Client: What surface does this minibinder cover on its target, a Streptomyces acyl carrier protein?

Target: MADAAASPLTPETVLAAVAESMNAEASAEFRLDTPIVVDSFALVWLQHLLEEKHDLVIDPQYADLQNFSTPQAIYDYIRAHHPDRTGTEAEPAPAAPREEFRATAH

Starting binder: SSPEEEVVERLIRIILAILERRGESRSEAYAERQARNFAELLDSAGLGDPIFQEYLEEIERLPPDEAEKLFFELFKEVRRKRRERRRQ

Here is the predicted structure of the unmutated complex.
Amino acid sequence: MADAAASPLTPETVLAAVAESMNAEASAEFRLDTPIVVDSFALVWLQHLLEEKHDLVIDPQYADLQNFSTPQAIYDYIRAHHPDRTGTEAEPAPAAPREEFRATAH
Amino acid sequence: SSPEEEVVERLIRIILAILERRGESRSEAYAERQARNFAELLDSAGLGDPIFQEYLEEIERLPPDEAEKLFFELFKEVRRKRRERRRQ
């Protein structure tokens, strides 16, 4: 019973990665509801950190940056697209990966 | 030899131009930190790969809005190649 699945990402795990990607101090001021502006540099570095430290590959489009307005929103994105990595049973995403719109559907 | 430092200098200029276009007064220290991070990624994916140099040259010619989009695409490719090289 010692065999565990990969460690789930928590909101705090994502908050720390976002802070590092933005070169921000991890402090009480930087919270899940802190408004942020994620540039493409922070996003690319966030993707790298998630791959290196958490074995998670995310594939947001450039247009997704406008939806990443807080660390909570980024966590919600990860939970929606990778529910098996956040430690909850997934509600099914839109069922088929037949949505070929890589840019935002919105 | 230090082609890595040349890449860092190019990346600093690219990042600052993009940030200025976005109206963000980020510090030069932020731009330098990110440039060094991305230079490390380029090196880990194969710095001598001519496709990365072609991307950088184009990014340097483009207006900042288009340059940022191409930067994002470059580093999608860089991360993909880095994953391939780690698999051996």

Consultant: Mainly the target's helix from Ser40 to Glu52, with exposed Phe41, Val44 and Trp45 and an acidic far end. It also covers Ser21 to Asn23, Asp39, and residues around Tyr62. Every structure and outcome here is a computed prediction, untested by experiment. Each step is compared with the working design, the best so far, and only improvements carry forward.

Client: What does Gln34Trp do, in the binder's second helix?

Consultant: Predicted affinity is essentially unchanged, so Gln34 stays. Glutamine hydrogen-bonds to the target's Ser21 backbone and touches Phe41. Tryptophan loses that bond but spreads over Phe41, Ala42, Trp45 and the target's tail, apparently an even trade.

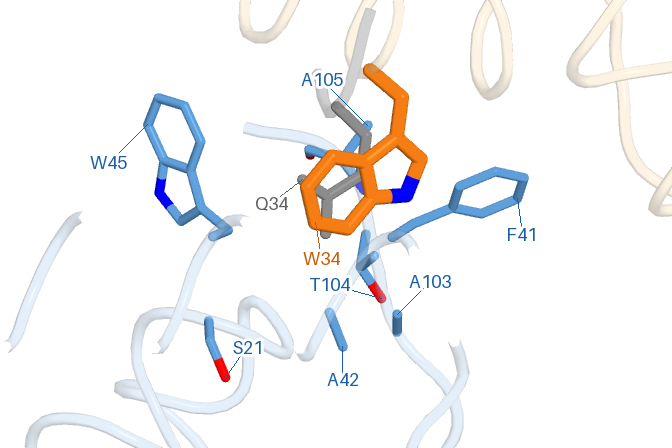
Gln34Trp near target Ser21, Phe41, Ala42 and Trp45, with the old side chain gray, the new one orange and target residues blue. Only one of the repeated predictions is pictured each time, with dashes for its possible hydrogen bonds; the text counts only contacts that most of the models share.

Client: And Leu41His, further along that helix?

Consultant: The modelled interaction gets much weaker. The binder's leucine rests against target Trp45 and His48, whereas histidine only grazes His48. A polar ring is probably a poor cover for that aromatic patch.

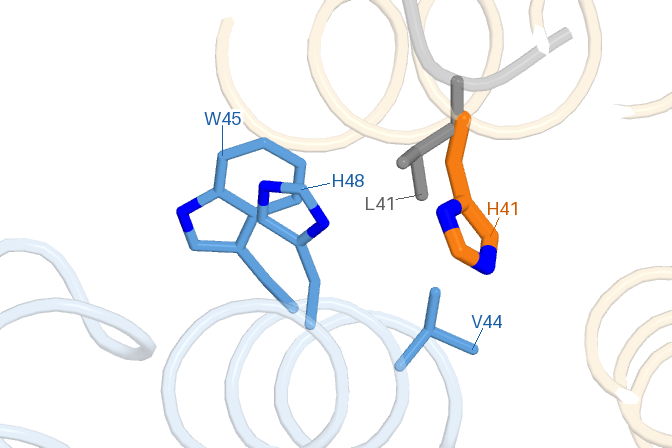
Leu41His beside target Val44, Trp45 and His48.

Client: What about Leu19Val/Lys69Leu/Arg83Asn?

Consultant: The calculation disfavors it. In the first helix, the shorter valine hardly reaches target Phe41. In the fourth, position 69 loses target Tyr62, and position 83 gives up its salt bridge to Glu51 and its contact with Val57. Any of these could be responsible.

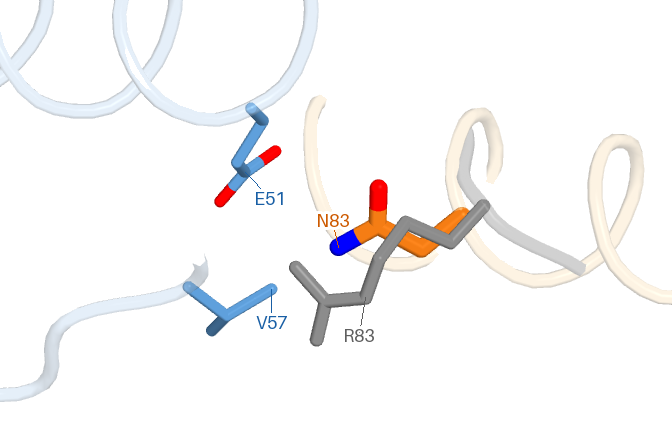
Arg83Asn with target Glu51 and Val57.

Client: How does Glu68His fare, in the fourth helix?

Consultant: It is less likely to bind, by the model. Glutamate hydrogen-bonds to target Tyr62 and to both the side chain and backbone of Ser40. Histidine touches both residues but bonds only to the Ser40 side chain, suggesting that a carboxylate serves this network better.

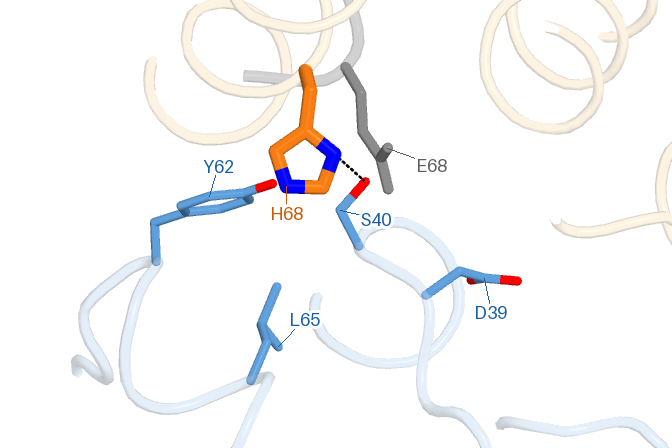
Glu68His among target Asp39, Ser40, Tyr62 and Leu65.

Client: Next is Arg26Asn, in the loop after the first helix.

Consultant: Predicted affinity falls. Arginine donates a hydrogen bond to the target's Met22 backbone, while asparagine, probably too short, makes no lasting contact. Nearby bonds to target Ser21 and Asn23 disappear too.

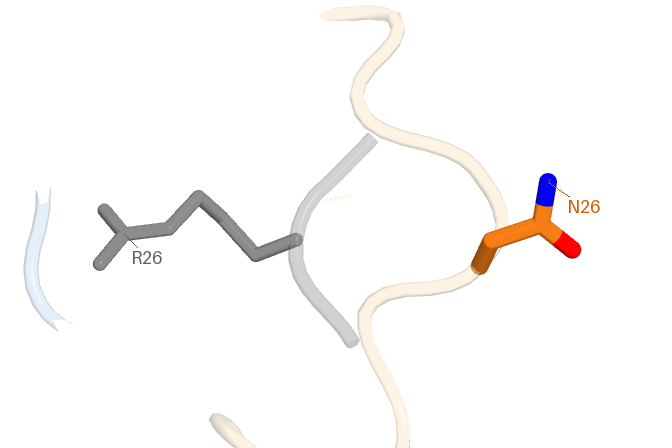
Arg26Asn, with the old binder laid onto the new pose and no target residue near enough to draw.

Client: And Phe72His, in the fourth helix?

Consultant: The modelled interaction gets stronger, and His72 joins the working design. Phenylalanine lies against target Leu43, Val44, Gln61 and Tyr62. Histidine keeps Val44 and hydrogen-bonds to Ser40, so a small polar ring seems to suit this edge of the hydrophobic patch. The surroundings shift as well: binder Phe71 reaches Val44 and Arg26 bonds to the Val37 backbone, although Glu68 loses its bonds to Tyr62 and the Ser40 backbone.

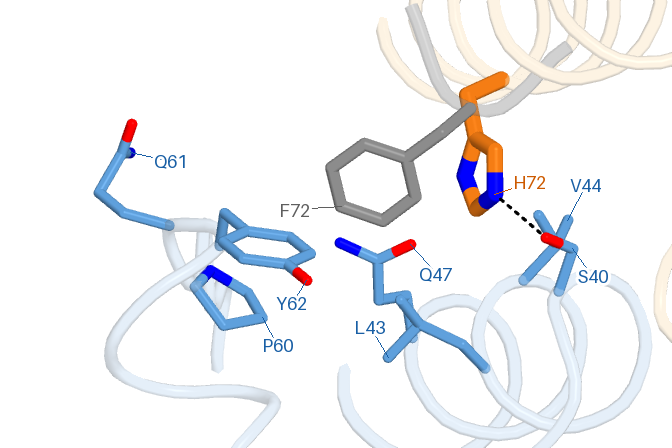
Phe72His with target Ser40, Leu43, Val44, Gln61 and Tyr62.

Client: What happens with Arg26Lys?

Consultant: Predicted affinity drops sharply. In the working design, arginine combines a salt bridge to target Asp39 with its bond to the Val37 backbone. Lysine keeps only the salt bridge. Together with the asparagine result, this suggests that arginine's reach and branched hydrogen-bond donors matter, though the contacts hardly explain so large a drop.

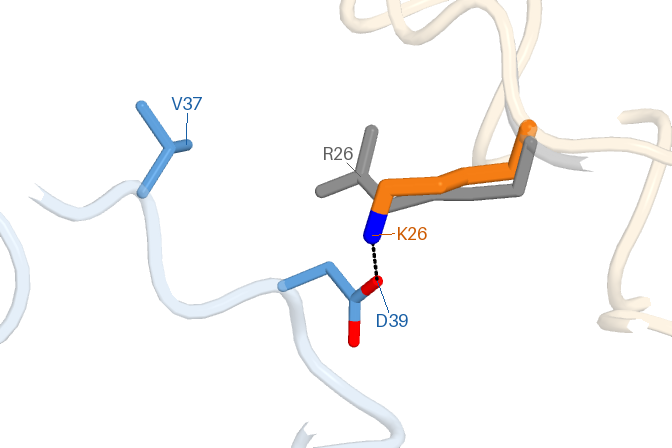
Arg26Lys beside target Val37 and Asp39.

Client: How about Arg33Glu/Arg79Met/Arg82Tyr, across the second and fourth helices?

Consultant: The calculation strongly disfavors it. Position 33 loses its hydrogen bond to target Asn23 and its salt bridge to Glu25. Position 79 loses its bonds to Gln47 and Glu51. Tyr82 touches His48 and replaces a salt bridge to Glu52 with a hydrogen bond. Stripping so much positive charge from an acidic target's partner is a plausible cause.

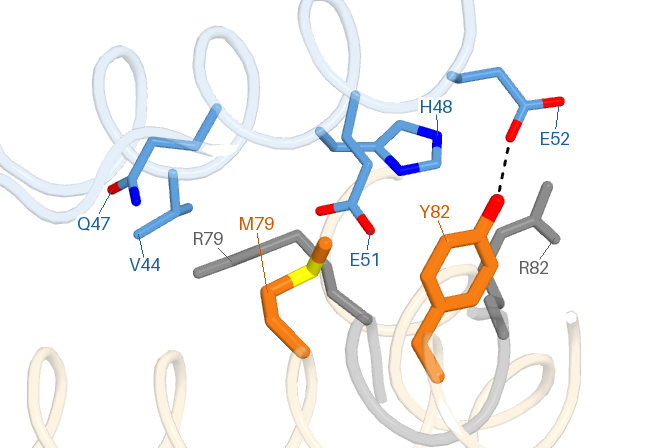
Arg79Met and Arg82Tyr facing target Gln47, His48, Glu51 and Glu52.

Client: And Arg79Met alone?

Consultant: It is less likely to bind, by the model. Arginine lies along target Gln47, His48 and Glu51, with a hydrogen bond to the first and a salt bridge to the last. Uncharged methionine only brushes them here. The loss is smaller than in the previous step, so one or both of the other mutations probably add harm there.

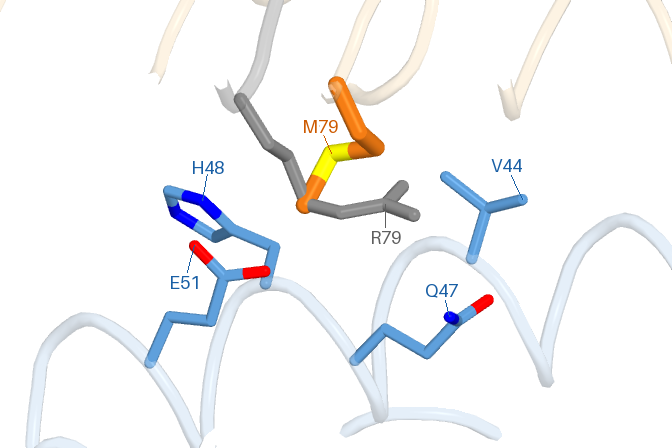
Arg79Met with target Val44, Gln47, His48 and Glu51.

Client: What does Leu19Arg do, in the first helix?

Consultant: The modelled interaction weakens. Leucine touches target Asp39 and Phe41, while arginine keeps only Phe41 and forms no salt bridge with the aspartate. Neighboring bonds to the target's Ser21 and Val37 backbones also vanish. Leucine's size and nonpolar shape probably fit this spot better.

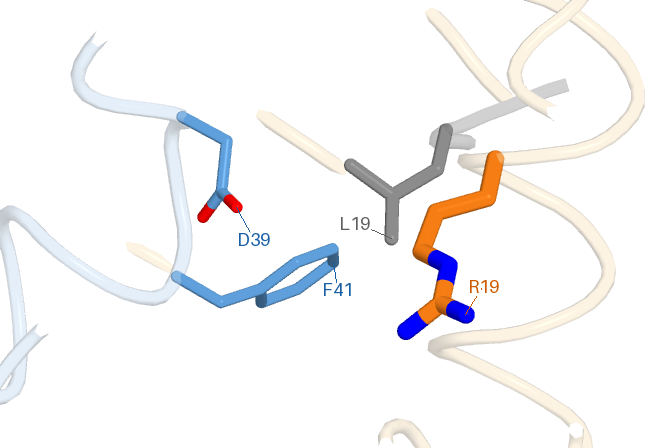
Leu19Arg next to target Asp39 and Phe41.

Client: And Tyr30Val, in the second helix?

Consultant: Predicted affinity goes down. Tyrosine sits against target Met22 and Asn23 and hydrogen-bonds to Asp39. Valine, short and without a hydroxyl, just skims Asn23. Binder Arg26 and Gln34 lose their backbone bonds too, so the tyrosine may brace this whole region.

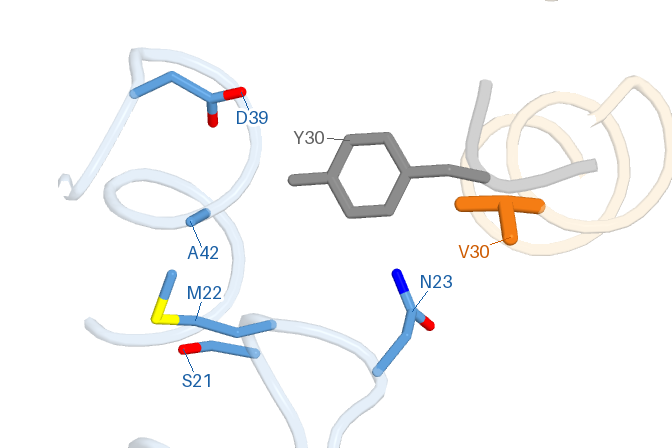
Tyr30Val near target Met22, Asn23 and Asp39.

Client: What about Ile18Leu/Phe75Met/Lys76Gln?

Consultant: This is disfavored by the calculation. Leu18 still meets target Phe41 and Met75 still meets Val44, while position 76 trades a salt bridge to Asp59 for a hydrogen bond to Gln47. Binder Phe71 also loses Val44. Either looser packing or the missing charge could account for it.

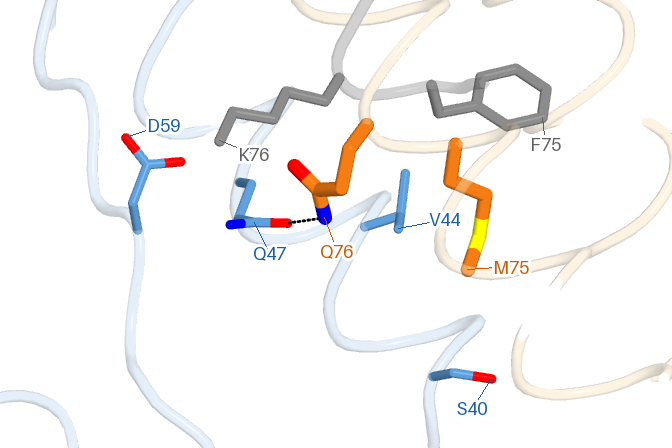
Lys76Gln and Phe75Met with target Val44, Gln47 and Asp59.

Client: And Ile18Thr/Tyr30Gln/Arg33Ile?

Consultant: The model finds it less likely to bind. Thr18 retains target Phe41, but Gln30 and Ile33 make no stable contact, abandoning Met22, Asn23, Glu25 and Asp39. Binder Arg26 and Gln34 lose the same bonds as with Tyr30Val, which points toward the tyrosine without isolating it.

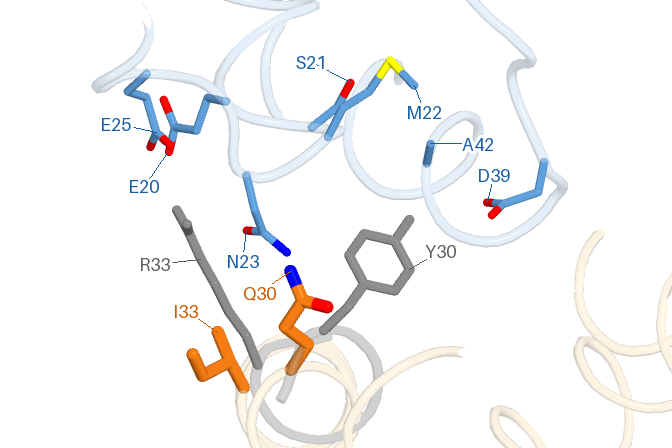
Tyr30Gln and Arg33Ile near target Met22, Asn23, Glu25 and Asp39.

Client: How does Arg26Ser/Phe38Arg/Lys76Glu fare?

Consultant: Predicted affinity falls steeply, and the model cannot place the binder reliably, so the new contacts are unknown. The step removes the arginine that holds target Val37 and Asp39, puts a charge where phenylalanine meets Phe41, Val44 and Trp45, and reverses the charge facing Asp59. Each could hurt, but their shares cannot be separated.

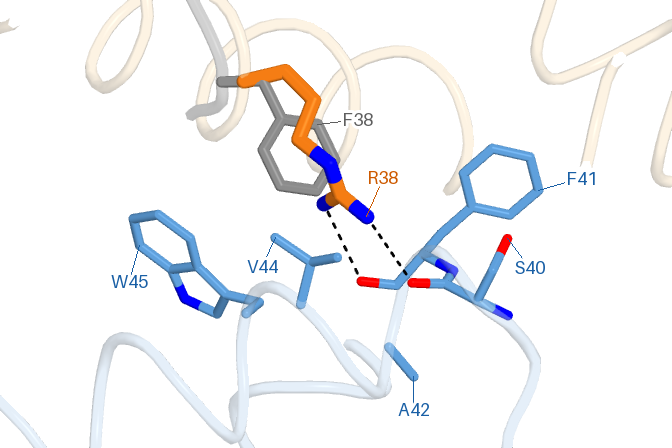
Phe38Arg with target Phe41, Val44 and Trp45.

Client: What about Glu24Leu/Arg33Ile/Arg79Met?

Consultant: Predicted affinity rises, and all three mutations enter the working design. The binder's loop residue Glu24 sits near target Asp39, like charge against like, whereas leucine nestles against Val37 and Asp39. Ile33 touches Asn23 and Met79 lies along His48 and Glu51, both without arginine's polar bonds. Since Arg79Met is disfavored alone and Arg33Ile appears in a disfavored combination, relieving the repulsion is the likeliest explanation, though Glu24Leu is never tested by itself.

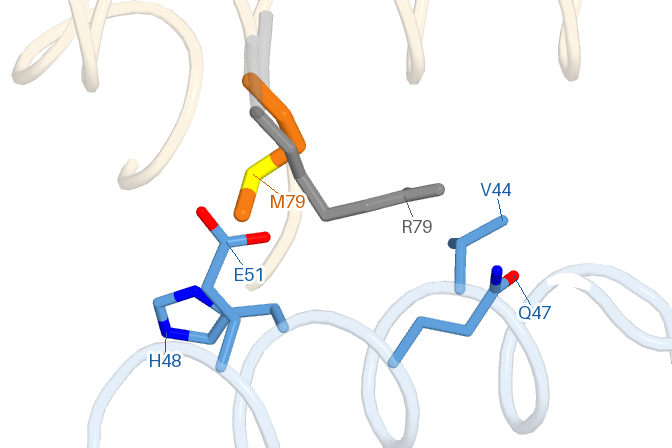
Arg79Met alongside target Val44, Gln47, His48 and Glu51.

Client: And Asn37Gln, in the second helix?

Consultant: The modelled interaction holds about level, so Asn37 stays. Both amides lean on target Trp45, and the extra length seems to add little.

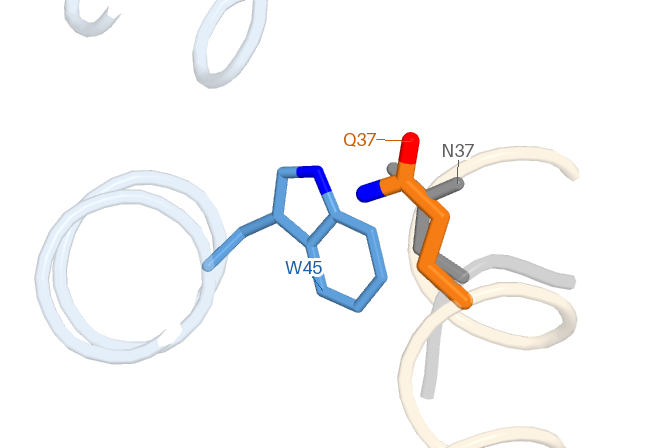
Asn37Gln beside target Trp45.

Client: Which design comes out best overall?

Consultant: The one carrying Glu24Leu/Arg33Ile/Phe72His/Arg79Met. The calculation favors it strongly over the start and is confident about its interface.

Final binder: SSPEEEVVERLIRIILAILERRGLSRSEAYAEIQARNFAELLDSAGLGDPIFQEYLEEIERLPPDEAEKLFHELFKEVMRKRRERRRQ

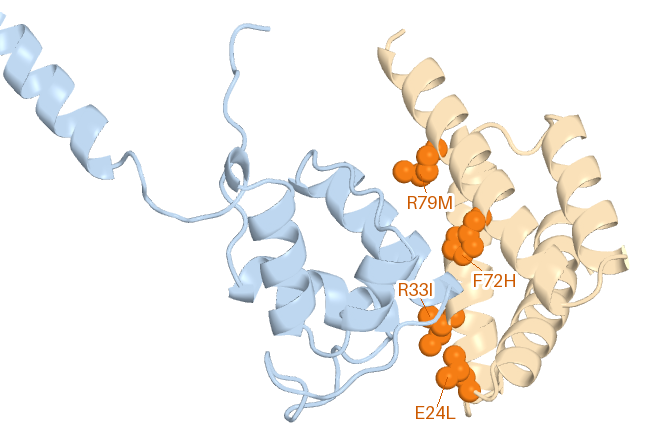
The final complex, with the target pale blue, the binder pale orange and side chains that differ from the start as orange spheres.

Client: So what does this target want from a binder?

Consultant: The predictions favor a nonpolar center. Binder Ile15, Ile18, Leu19 and Phe71 surround target Phe41, Phe71 and Phe75 cover Val44, and the binder's Leu41 covers Trp45 and His48.

Around that center, they favor specific polar partners: binder Arg26 for the target's Val37 backbone and Asp39, Tyr30 for Met22 and Asp39, and Glu68 and His72 for Ser40. Binder Arg82, Arg83 and Arg86 answer the target's Glu51 and Glu52. Binder positions 34 and 37 tolerate the replacements tried, and methionine at 79 is favored only in combination.

The calculation argues against a charge at binder position 19, histidine at 41 or 68, shorter side chains at 26 or 30, and removing several arginines without a compensating gain. It probably also prefers a nonpolar residue to an acid at position 24, beside the target's Asp39.